# Designing a minibinder for a glutathione-dependent peroxiredoxin

The target is a glutathione-dependent peroxiredoxin from a Chloroflexota bacterium.

Target sequence: MPIAEGDTVPADASGTTMQDGKPSATTLAGLVAGKKAVVFGVPGAYTGTCTNQHLPSFAENQAALTEKGIDTVICMSTNDISVLDAWNAAHGAEHITMLADGNGDITRALDLGVDLSVVGMGFRTRRFAMFVDDGVVKALNVEESPATCGITSASGILERV

Starting minibinder: SMTIEERAMQIIEEVFEAHGVRVTQEQKDMILDLFLGAYKAAHGIAPDDTNPEHLDEDAFRREFRDALEAAQAAR

Predicted complex (target, then binder):
């Protein structure tokens, strides 16, 4: 069952962030503890919709998110931290925390994954955006088609913050 | 009326069927987004270009078939 509004984000599933230029193990629960957060997930860094629409929508809406009281914006995918860090820098999105779920543990705990091993693309995160308040999911938008970036864009999730 | 996305999806479905590979609609939609996006980048096609005439169908089919066959061989 996918994570639902009212649920607490997974406590034990871990990934990696870049801290002071070094990979650091972290959990989604740890990143959002005590904070109002927007967490968005993408099927992959450097891919078309993720690169041209989803990440830019959040990069360009930092002021609106801050005005609504969002303390942190987190982008997650099943890419490794090196790929996510490079992608973030290429788009000038350093204010967005990149959460590398390289082993898929967070995505699996959220139950928001798709297995693309049939074509050699591995386990991927569905396109989603969620508003989390002190670890509790207040809103979750998941795109019906992963090729579409509408309700999961920054403007889409801002309507629910 | 038919977009590059719709034509690319038809090709993906034909290749899956030709190889006897069953996939869900969600898998196909994500595969289309990821694979066509990579194709456009490699062939100098703008990400928002929907023109089906910009799809080299023989090349797209061959590239997707090669990826599928490689993934099957790696199991």
């Amino acid at each position: 069952m996918p994570i639902a509004e009212g649920d607490t984000v997974p406590a034990d599933a871990s990934g990696t962030t870049m801290q002071d230029g070094k990979p650091s193990a972290t959990t989604l629960a740890g990143l959002v503890a005590g904070k109002k957060a927007v967490v968005f997930g993408v099927p992959g860094a450097y891919t078309g919709t993720c690169t041209n629409q989803h990440l830019p929508s959040f990069a360009e809406n930092q002021a609106a998110l801050t005005e609504k009281g969002i303390d942190t914006v987190i982008c997650m995918s099943t890419n490794d931290i090196s790929v996510l860090d490079a992608w973030n820098a290429a788009h000038g999105a350093e204010h967005i925390t990149m959460l590398a779920d390289g082993n898929g543990d967070i995505t699996r705990a959220l139950d928001l994954g798709v297995d693309l091993s049939v074509v050699g693309m591995g386990f991927r995160t569905r396109r989603f955006a969620m508003f989390v308040d002190d670890g509790v999911v207040k809103a979750l938008n998941v795109e019906e088609s992963p090729a579409t970036c509408g309700i999961t864009s920054a403007s889409g999730i801002l309507e629910r913050v | 009326s038919m977009t590059i996305e719709e034509r690319a999806m038809q090709i993906i479905e034909e290749v899956f069927e030709a190889h006897g590979v069953r996939v869900t609609q969600e898998q196909k939609d994500m595969i289309l987004d990821l694979f066509l996006g990579a194709y456009k980048a490699a062939h100098g096609i703008a990400p928002d270009d929907t023109n089906p005439e910009h799809l080299d169908e023989d090349a797209f089919r061959r590239e997707f078939r090669d990826a599928l066959e490689a993934a099957q061989a790696a199991r």

All structures and binding outcomes here are computed predictions, not laboratory measurements.

## The hydrophobic face around the target's Val119 and Met121

Q: The reference is the best design so far, initially the starting one. A mutant changes the binder's phenylalanine 16 to valine and phenylalanine 35 to glutamine. Is predicted binding tighter, looser or the same?

A: Looser. Phe16, in the binder's first helix, rests against the target's Val119, a contact the shorter valine cannot hold. Gln35, in the second helix, still lies against the target's Met121, but offers a polar amide to a greasy partner. Either change could be responsible.

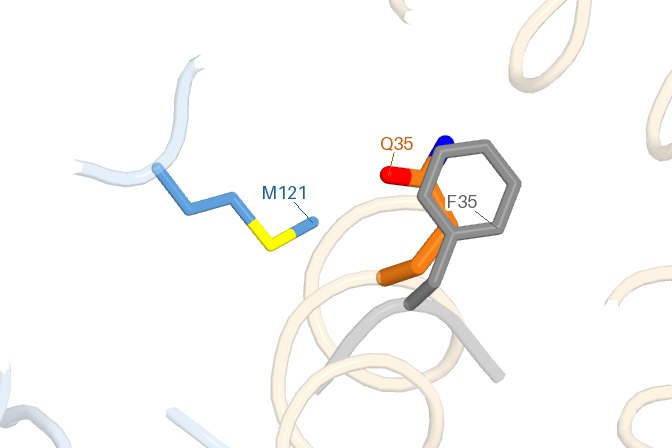
Phenylalanine 35 to glutamine beside Met121, with the old side chain gray, the new one orange and the target's residues blue. Dashes in these pictures mark polar contacts in a single prediction; the discussion ignores those that don't recur across predictions.

Q: Would changing leucine 34 to glycine and glycine 37 to aspartate, both in the binder's second helix, disrupt predicted binding?

A: Yes, it is expected to suffer. Leu34 nestles against the target's Thr47 and Met121, whereas glycine only grazes Met121. Asp37 adds a hydrogen bond to the backbone of the target's Gly48. Lost packing, along with glycine's poor helix-forming tendency, probably outweighs that bond.

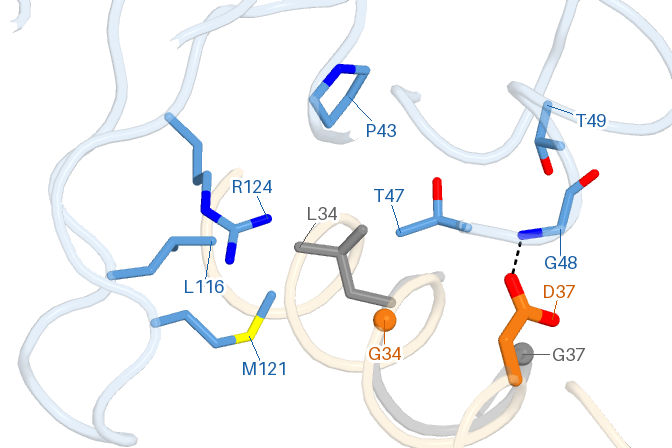
Leucine 34 to glycine and glycine 37 to aspartate, near the target's Thr47, Gly48 and Met121.

Q: With the binder's phenylalanine 35 changed to isoleucine, is the mutant a stronger or weaker predicted binder than the reference?

A: Neither; the two are modelled as about equivalent. Isoleucine takes over the contact with the target's Met121, suggesting that this spot does not need an aromatic ring. The reference stays.

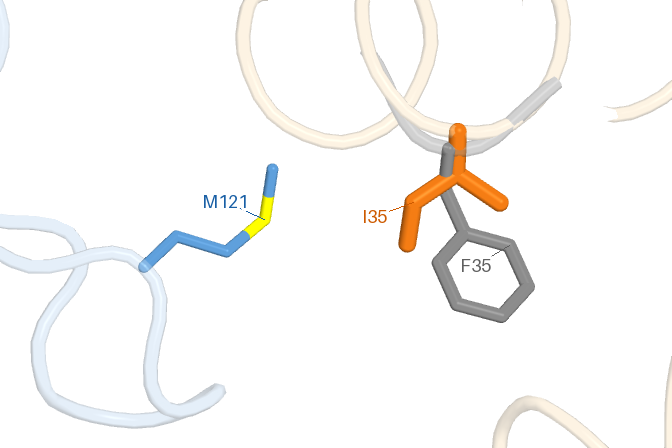
Phenylalanine 35 to isoleucine beside the target's Met121.

Q: Would changing leucine 68 to isoleucine, in the binder's third helix, improve our predicted hit?

A: No, it is a lateral move. Leu68 leans on the target's Val118, while isoleucine only brushes Val118 and Val119. The binder's Phe16 and Val21 now meet Val118 as its Val23 lets go, which may compensate.

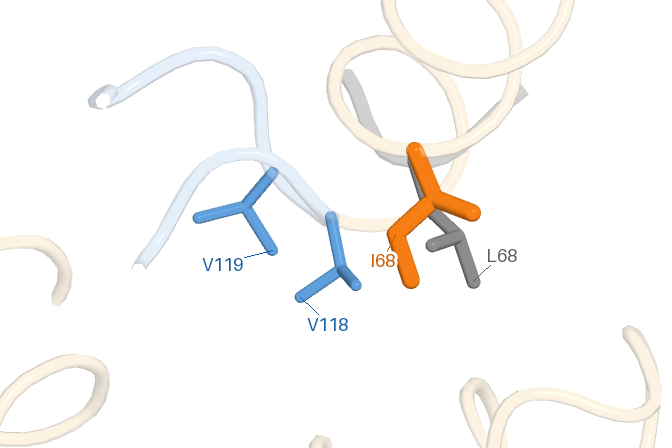
Leucine 68 to isoleucine near the target's Val118 and Val119.

## The second helix and its flanking contacts

Q: Give a verdict on glutamate 26 to leucine with glycine 37 to aspartate in the binder: tighter, looser or the same predicted binding?

A: Tighter, and this mutant becomes the reference. Leu26 gives up glutamate's salt bridge to the target's Arg126 but still lies against that residue and Val114, a natural partner for a nonpolar side chain. Where glycine makes no lasting contact, Asp37 touches the target's Thr47 and hydrogen-bonds to the Gly48 backbone. Both are plausible gains, and their shares cannot be separated.

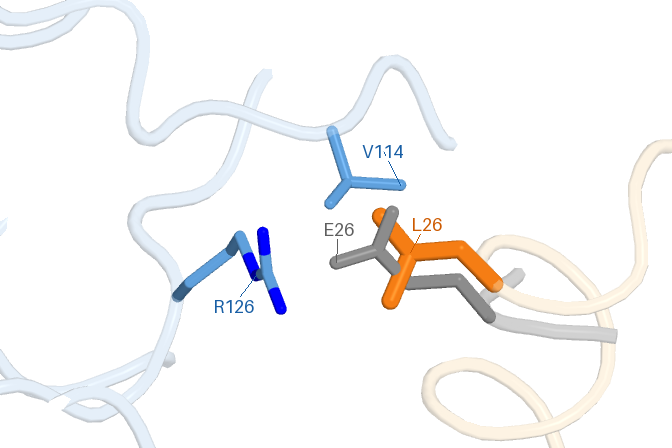
Glutamate 26 to leucine beside the target's Val114 and Arg126.

Q: Would changing the binder's phenylalanine 16 to lysine and leucine 68 to glutamine disrupt predicted binding?

A: Yes, severely. The mutant has no reliably modelled position on the target, so its contacts cannot be read. The original residues cover the target's Val119 and Val118. A charge and an amide probably suit those valines poorly, and may also unsettle the binder's own helical packing.

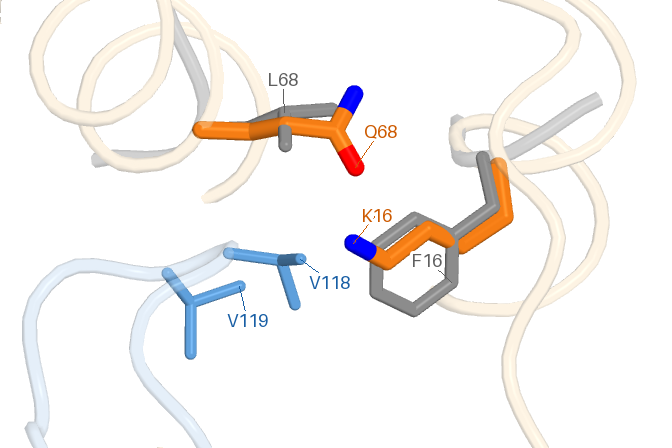
Phenylalanine 16 to lysine and leucine 68 to glutamine, with the target's Val118 and Val119.

Q: Do the changes aspartate 29 to arginine and leucine 68 to phenylalanine make a stronger or weaker predicted binder than the reference?

A: A weaker one. The binder's Asp29 sits against the target's Pro146, but arginine only skims Pro146 and Glu144, forming no salt bridge. Phe68 keeps the contact with the target's Val118. The looser fit at position 29 may be the cost, though the bulkier ring could contribute.

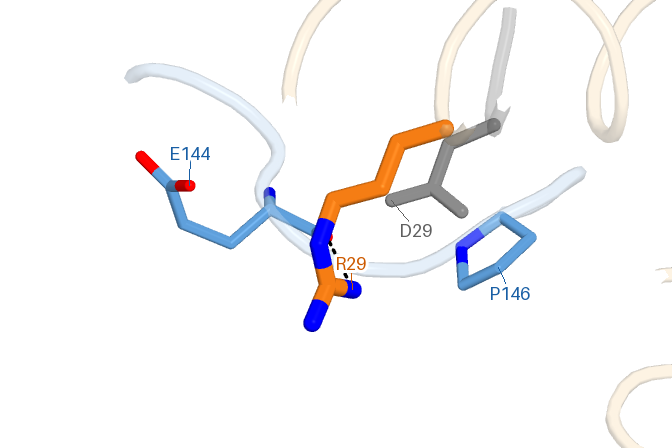
Aspartate 29 to arginine near the target's Glu144 and Pro146.

Q: Would swapping the reference for a mutant with aspartate 37 changed to histidine improve predicted binding?

A: No, it is a setback. Histidine touches the target's Thr47 and Gly48 but loses the hydrogen bond to the Gly48 backbone. The target passes from loop into helix here, and such places often expose backbone NH groups that welcome a carboxylate.

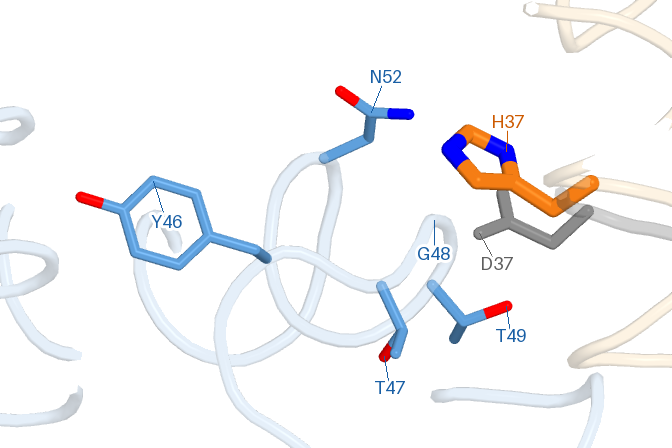
Aspartate 37 to histidine near the target's Thr47, Gly48 and Thr49.

Q: What is the verdict on the binder's aspartate 33 to phenylalanine: tighter, looser or the same in the model?

A: Tighter in the model, so this mutant is the new reference. Asp33 forms a salt bridge with the target's Arg127 and touches Pro146 and Ala147. The ring forfeits the bridge, keeps the other two partners and also reaches the target's Pro43, Thr47, Thr49 and Cys50. Filling this largely uncharged pocket appears to be worth more than the ion pair.

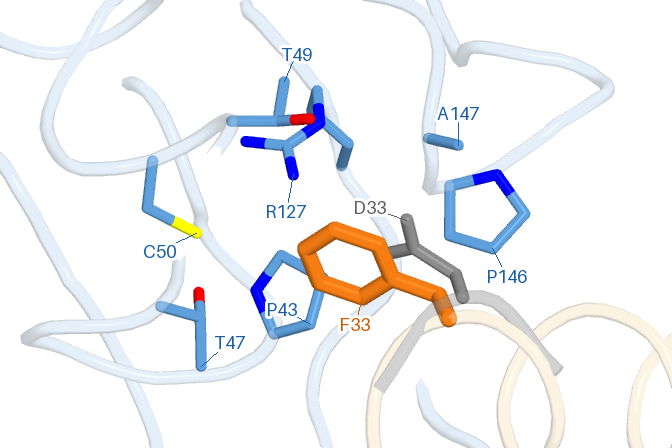
Aspartate 33 to phenylalanine among the target's Pro43, Thr47, Thr49, Cys50, Arg127, Pro146 and Ala147.

## Polar contacts at the target's Ser117 and Arg126

Q: Would changing arginine 75 to glutamine, at the binder's C-terminus, disrupt predicted binding?

A: No, it looks undisturbed. In the reference, Arg75 hydrogen-bonds to the target's Ser117, which glutamine scarcely reaches. A bond from a mobile chain end probably contributes little, since water can replace it.

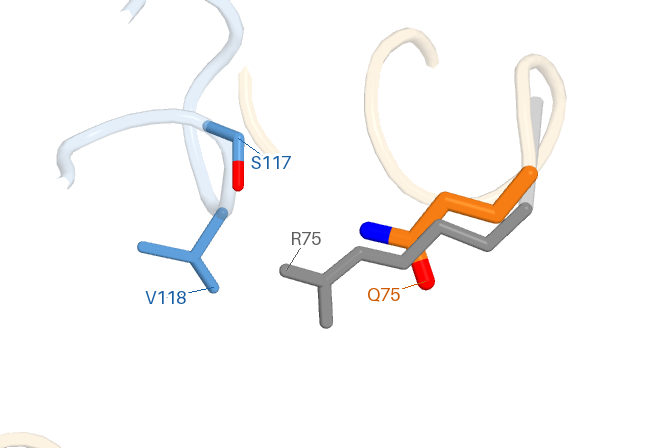
Arginine 75 to glutamine near the target's Ser117 and Val118.

Q: Which describes the mutant with leucine 26 changed to arginine: a stronger predicted binder than the reference, or a weaker one?

A: Neither; it comes out about level. Arginine keeps the contacts with the target's Val114 and Arg126, despite bringing two positive charges close together. Its long hydrocarbon stem may stand in for leucine while water screens the tip. The reference keeps Leu26.

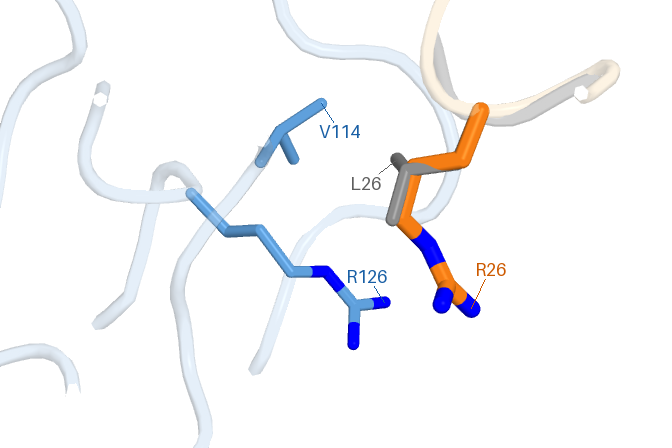
Leucine 26 to arginine beside the target's Val114 and Arg126.

Q: Would changing the binder's arginine 75 to asparagine improve our predicted hit?

A: No, it makes little difference. The short asparagine loses the hydrogen bond to the target's Ser117 and holds no other target contact. As with glutamine, the bond appears dispensable.

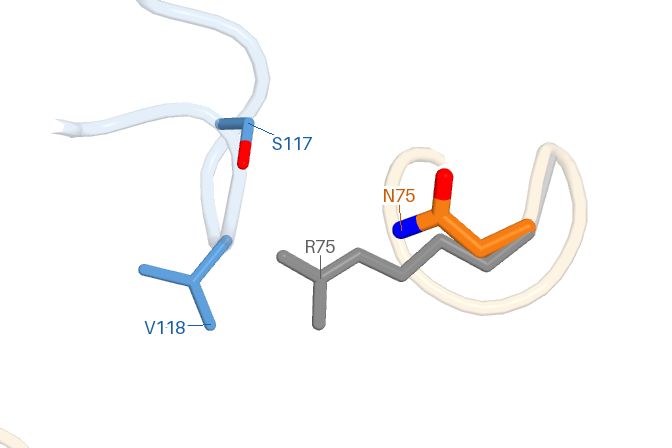
Arginine 75 to asparagine near the target's Ser117 and Val118.

## Around the target's Thr47 and Gly48

Q: Is predicted binding tighter, looser or the same with the binder's aspartate 37 changed to arginine?

A: Much looser. Arginine loses the backbone hydrogen bond and makes only glancing contact with the target's Tyr46, Thr47 and Gly48. A long, positive hydrogen-bond donor is presumably a poor match for a site that suits a short, negative acceptor.

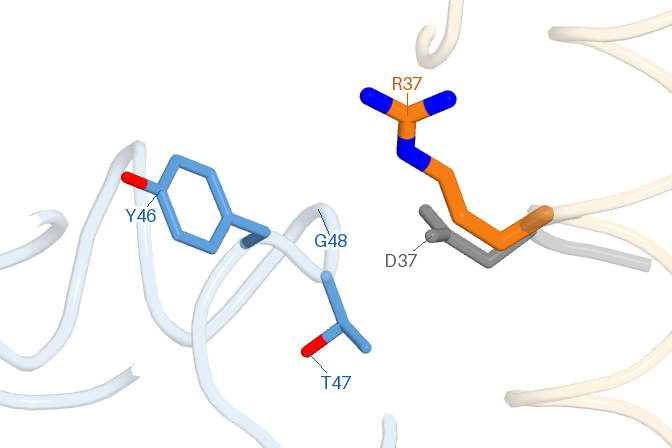
Aspartate 37 to arginine near the target's Tyr46, Thr47 and Gly48.

Q: Would changing the binder's phenylalanine 16 to leucine and aspartate 37 to glutamate disrupt predicted binding?

A: Yes, it is expected to weaken, although both changes are conservative. Leu16 loses hold of the target's Val119. Glu37 keeps the hydrogen bond to the Gly48 backbone but no longer rests on the target's Thr47. Either loss could matter.

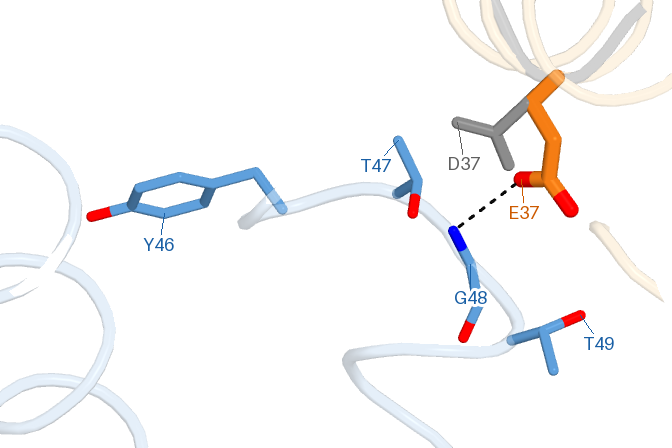
Aspartate 37 to glutamate near the target's Tyr46, Thr47, Gly48 and Thr49.

Q: Does leucine 34 to threonine give a stronger or weaker predicted binder than the reference?

A: A weaker one. In this reference, Leu34 spans the target's Met121 and Arg124, while threonine keeps only Met121. The binder's Phe33 also loses the target's Cys50. A smaller, more polar residue seems to underfill the space.

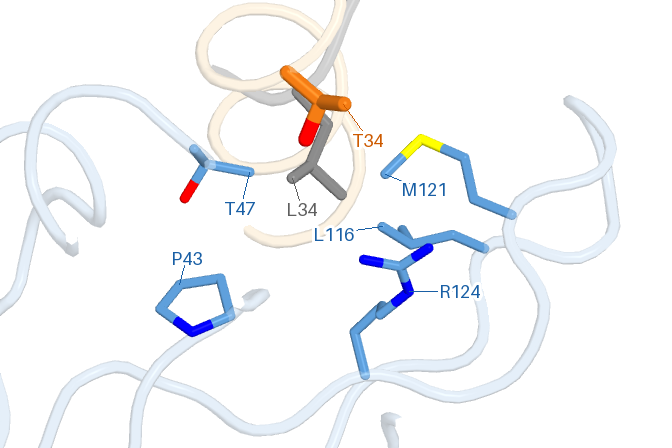
Leucine 34 to threonine near the target's Met121 and Arg124.

Q: Would swapping the reference for a mutant with leucine 34 changed to tryptophan improve predicted binding?

A: No, it is a large setback. Tryptophan keeps the target's Met121 and Arg124 and adds Pro43, Gly44 and Thr47. However, the binder's Met30, Phe33 and Asp37 lose the target's Arg126, Cys50 and Thr47, respectively. The ring may be too big for the helix to seat well, though this is uncertain because threonine causes some of the same losses.

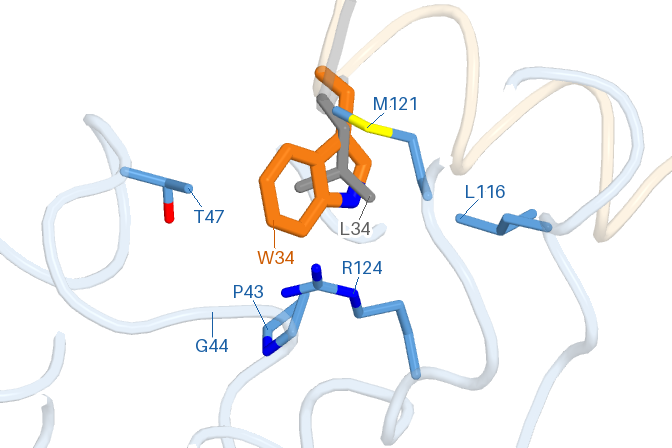
Leucine 34 to tryptophan among the target's Pro43, Gly44, Thr47, Met121 and Arg124.

Q: Give a verdict on the binder's aspartate 37 to tyrosine: tighter, looser or the same predicted binding?

A: Looser. Tyrosine lies against the target's Thr47 and Gly48, and its hydrogen bond goes to the backbone of Tyr46 instead of Gly48. As with histidine, a ring apparently cannot replace a compact carboxylate here.

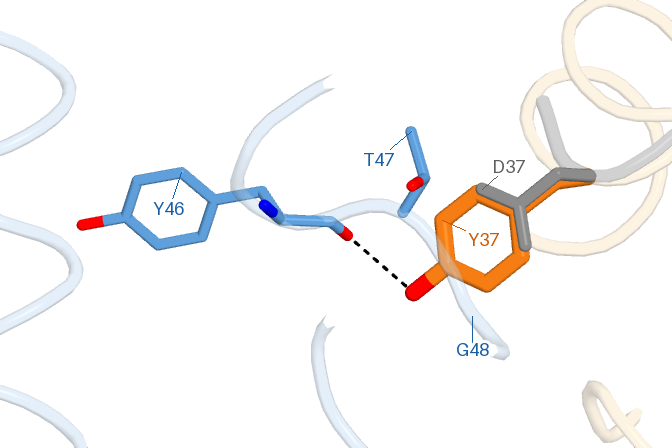
Aspartate 37 to tyrosine near the target's Tyr46, Thr47 and Gly48.

Q: Would changing proline 47 to glutamate, in the binder's loop after its second helix, disrupt predicted binding?

A: No, it looks much the same. Proline only brushes the target's Gly48 and Asn52, whereas glutamate meets Gly48 and hydrogen-bonds to Thr49. The contacts do not explain why this brings no gain. The reference stays.

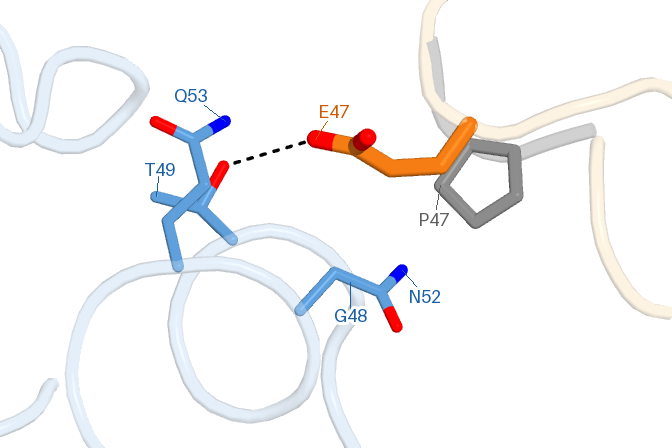
The binder's proline 47 to glutamate near the target's Gly48, Thr49, Asn52 and Gln53.

## The whole interface

The best design carries glutamate 26 to leucine, aspartate 33 to phenylalanine and glycine 37 to aspartate. It is predicted to bind far better than the starting design, with a confidently modelled interface.

Final minibinder: SMTIEERAMQIIEEVFEAHGVRVTQLQKDMILFLFLDAYKAAHGIAPDDTNPEHLDEDAFRREFRDALEAAQAAR

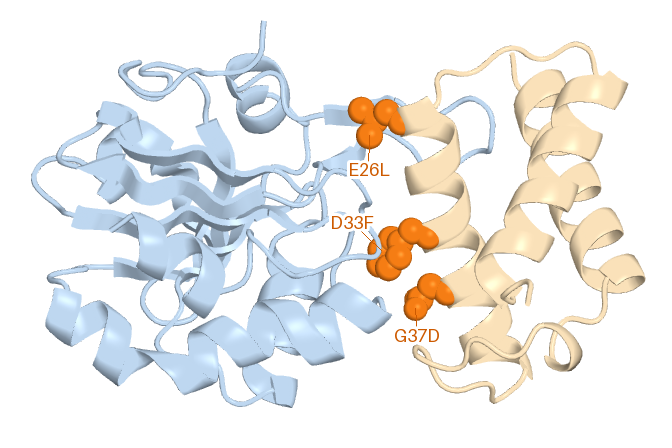
The final complex, with the target pale blue, the binder pale orange and the side chains that differ from the start as orange spheres.

The predictions favor a largely hydrophobic second helix. Position 33 prefers phenylalanine to aspartate in the pocket by the target's Pro43, Cys50 and Pro146. Position 34 prefers leucine against the target's Met121, with threonine and especially tryptophan faring worse. Position 37 favors aspartate at the target's Gly48 backbone, so rings and above all arginine are best avoided there. The binder's Gln27, Met30 and Ile31 also contact the target around Leu116, though they are never varied.

Nonpolar cover for the target's Val118 and Val119 also appears favored, with phenylalanine at binder position 16 and leucine or isoleucine at 68. Making both polar is strongly disfavored, although position 16 is never changed alone. There is more freedom elsewhere in the binder: 26 accepts leucine or arginine, 35 accepts phenylalanine or isoleucine, and hydrogen bonds from 47 and 75 make little predicted difference.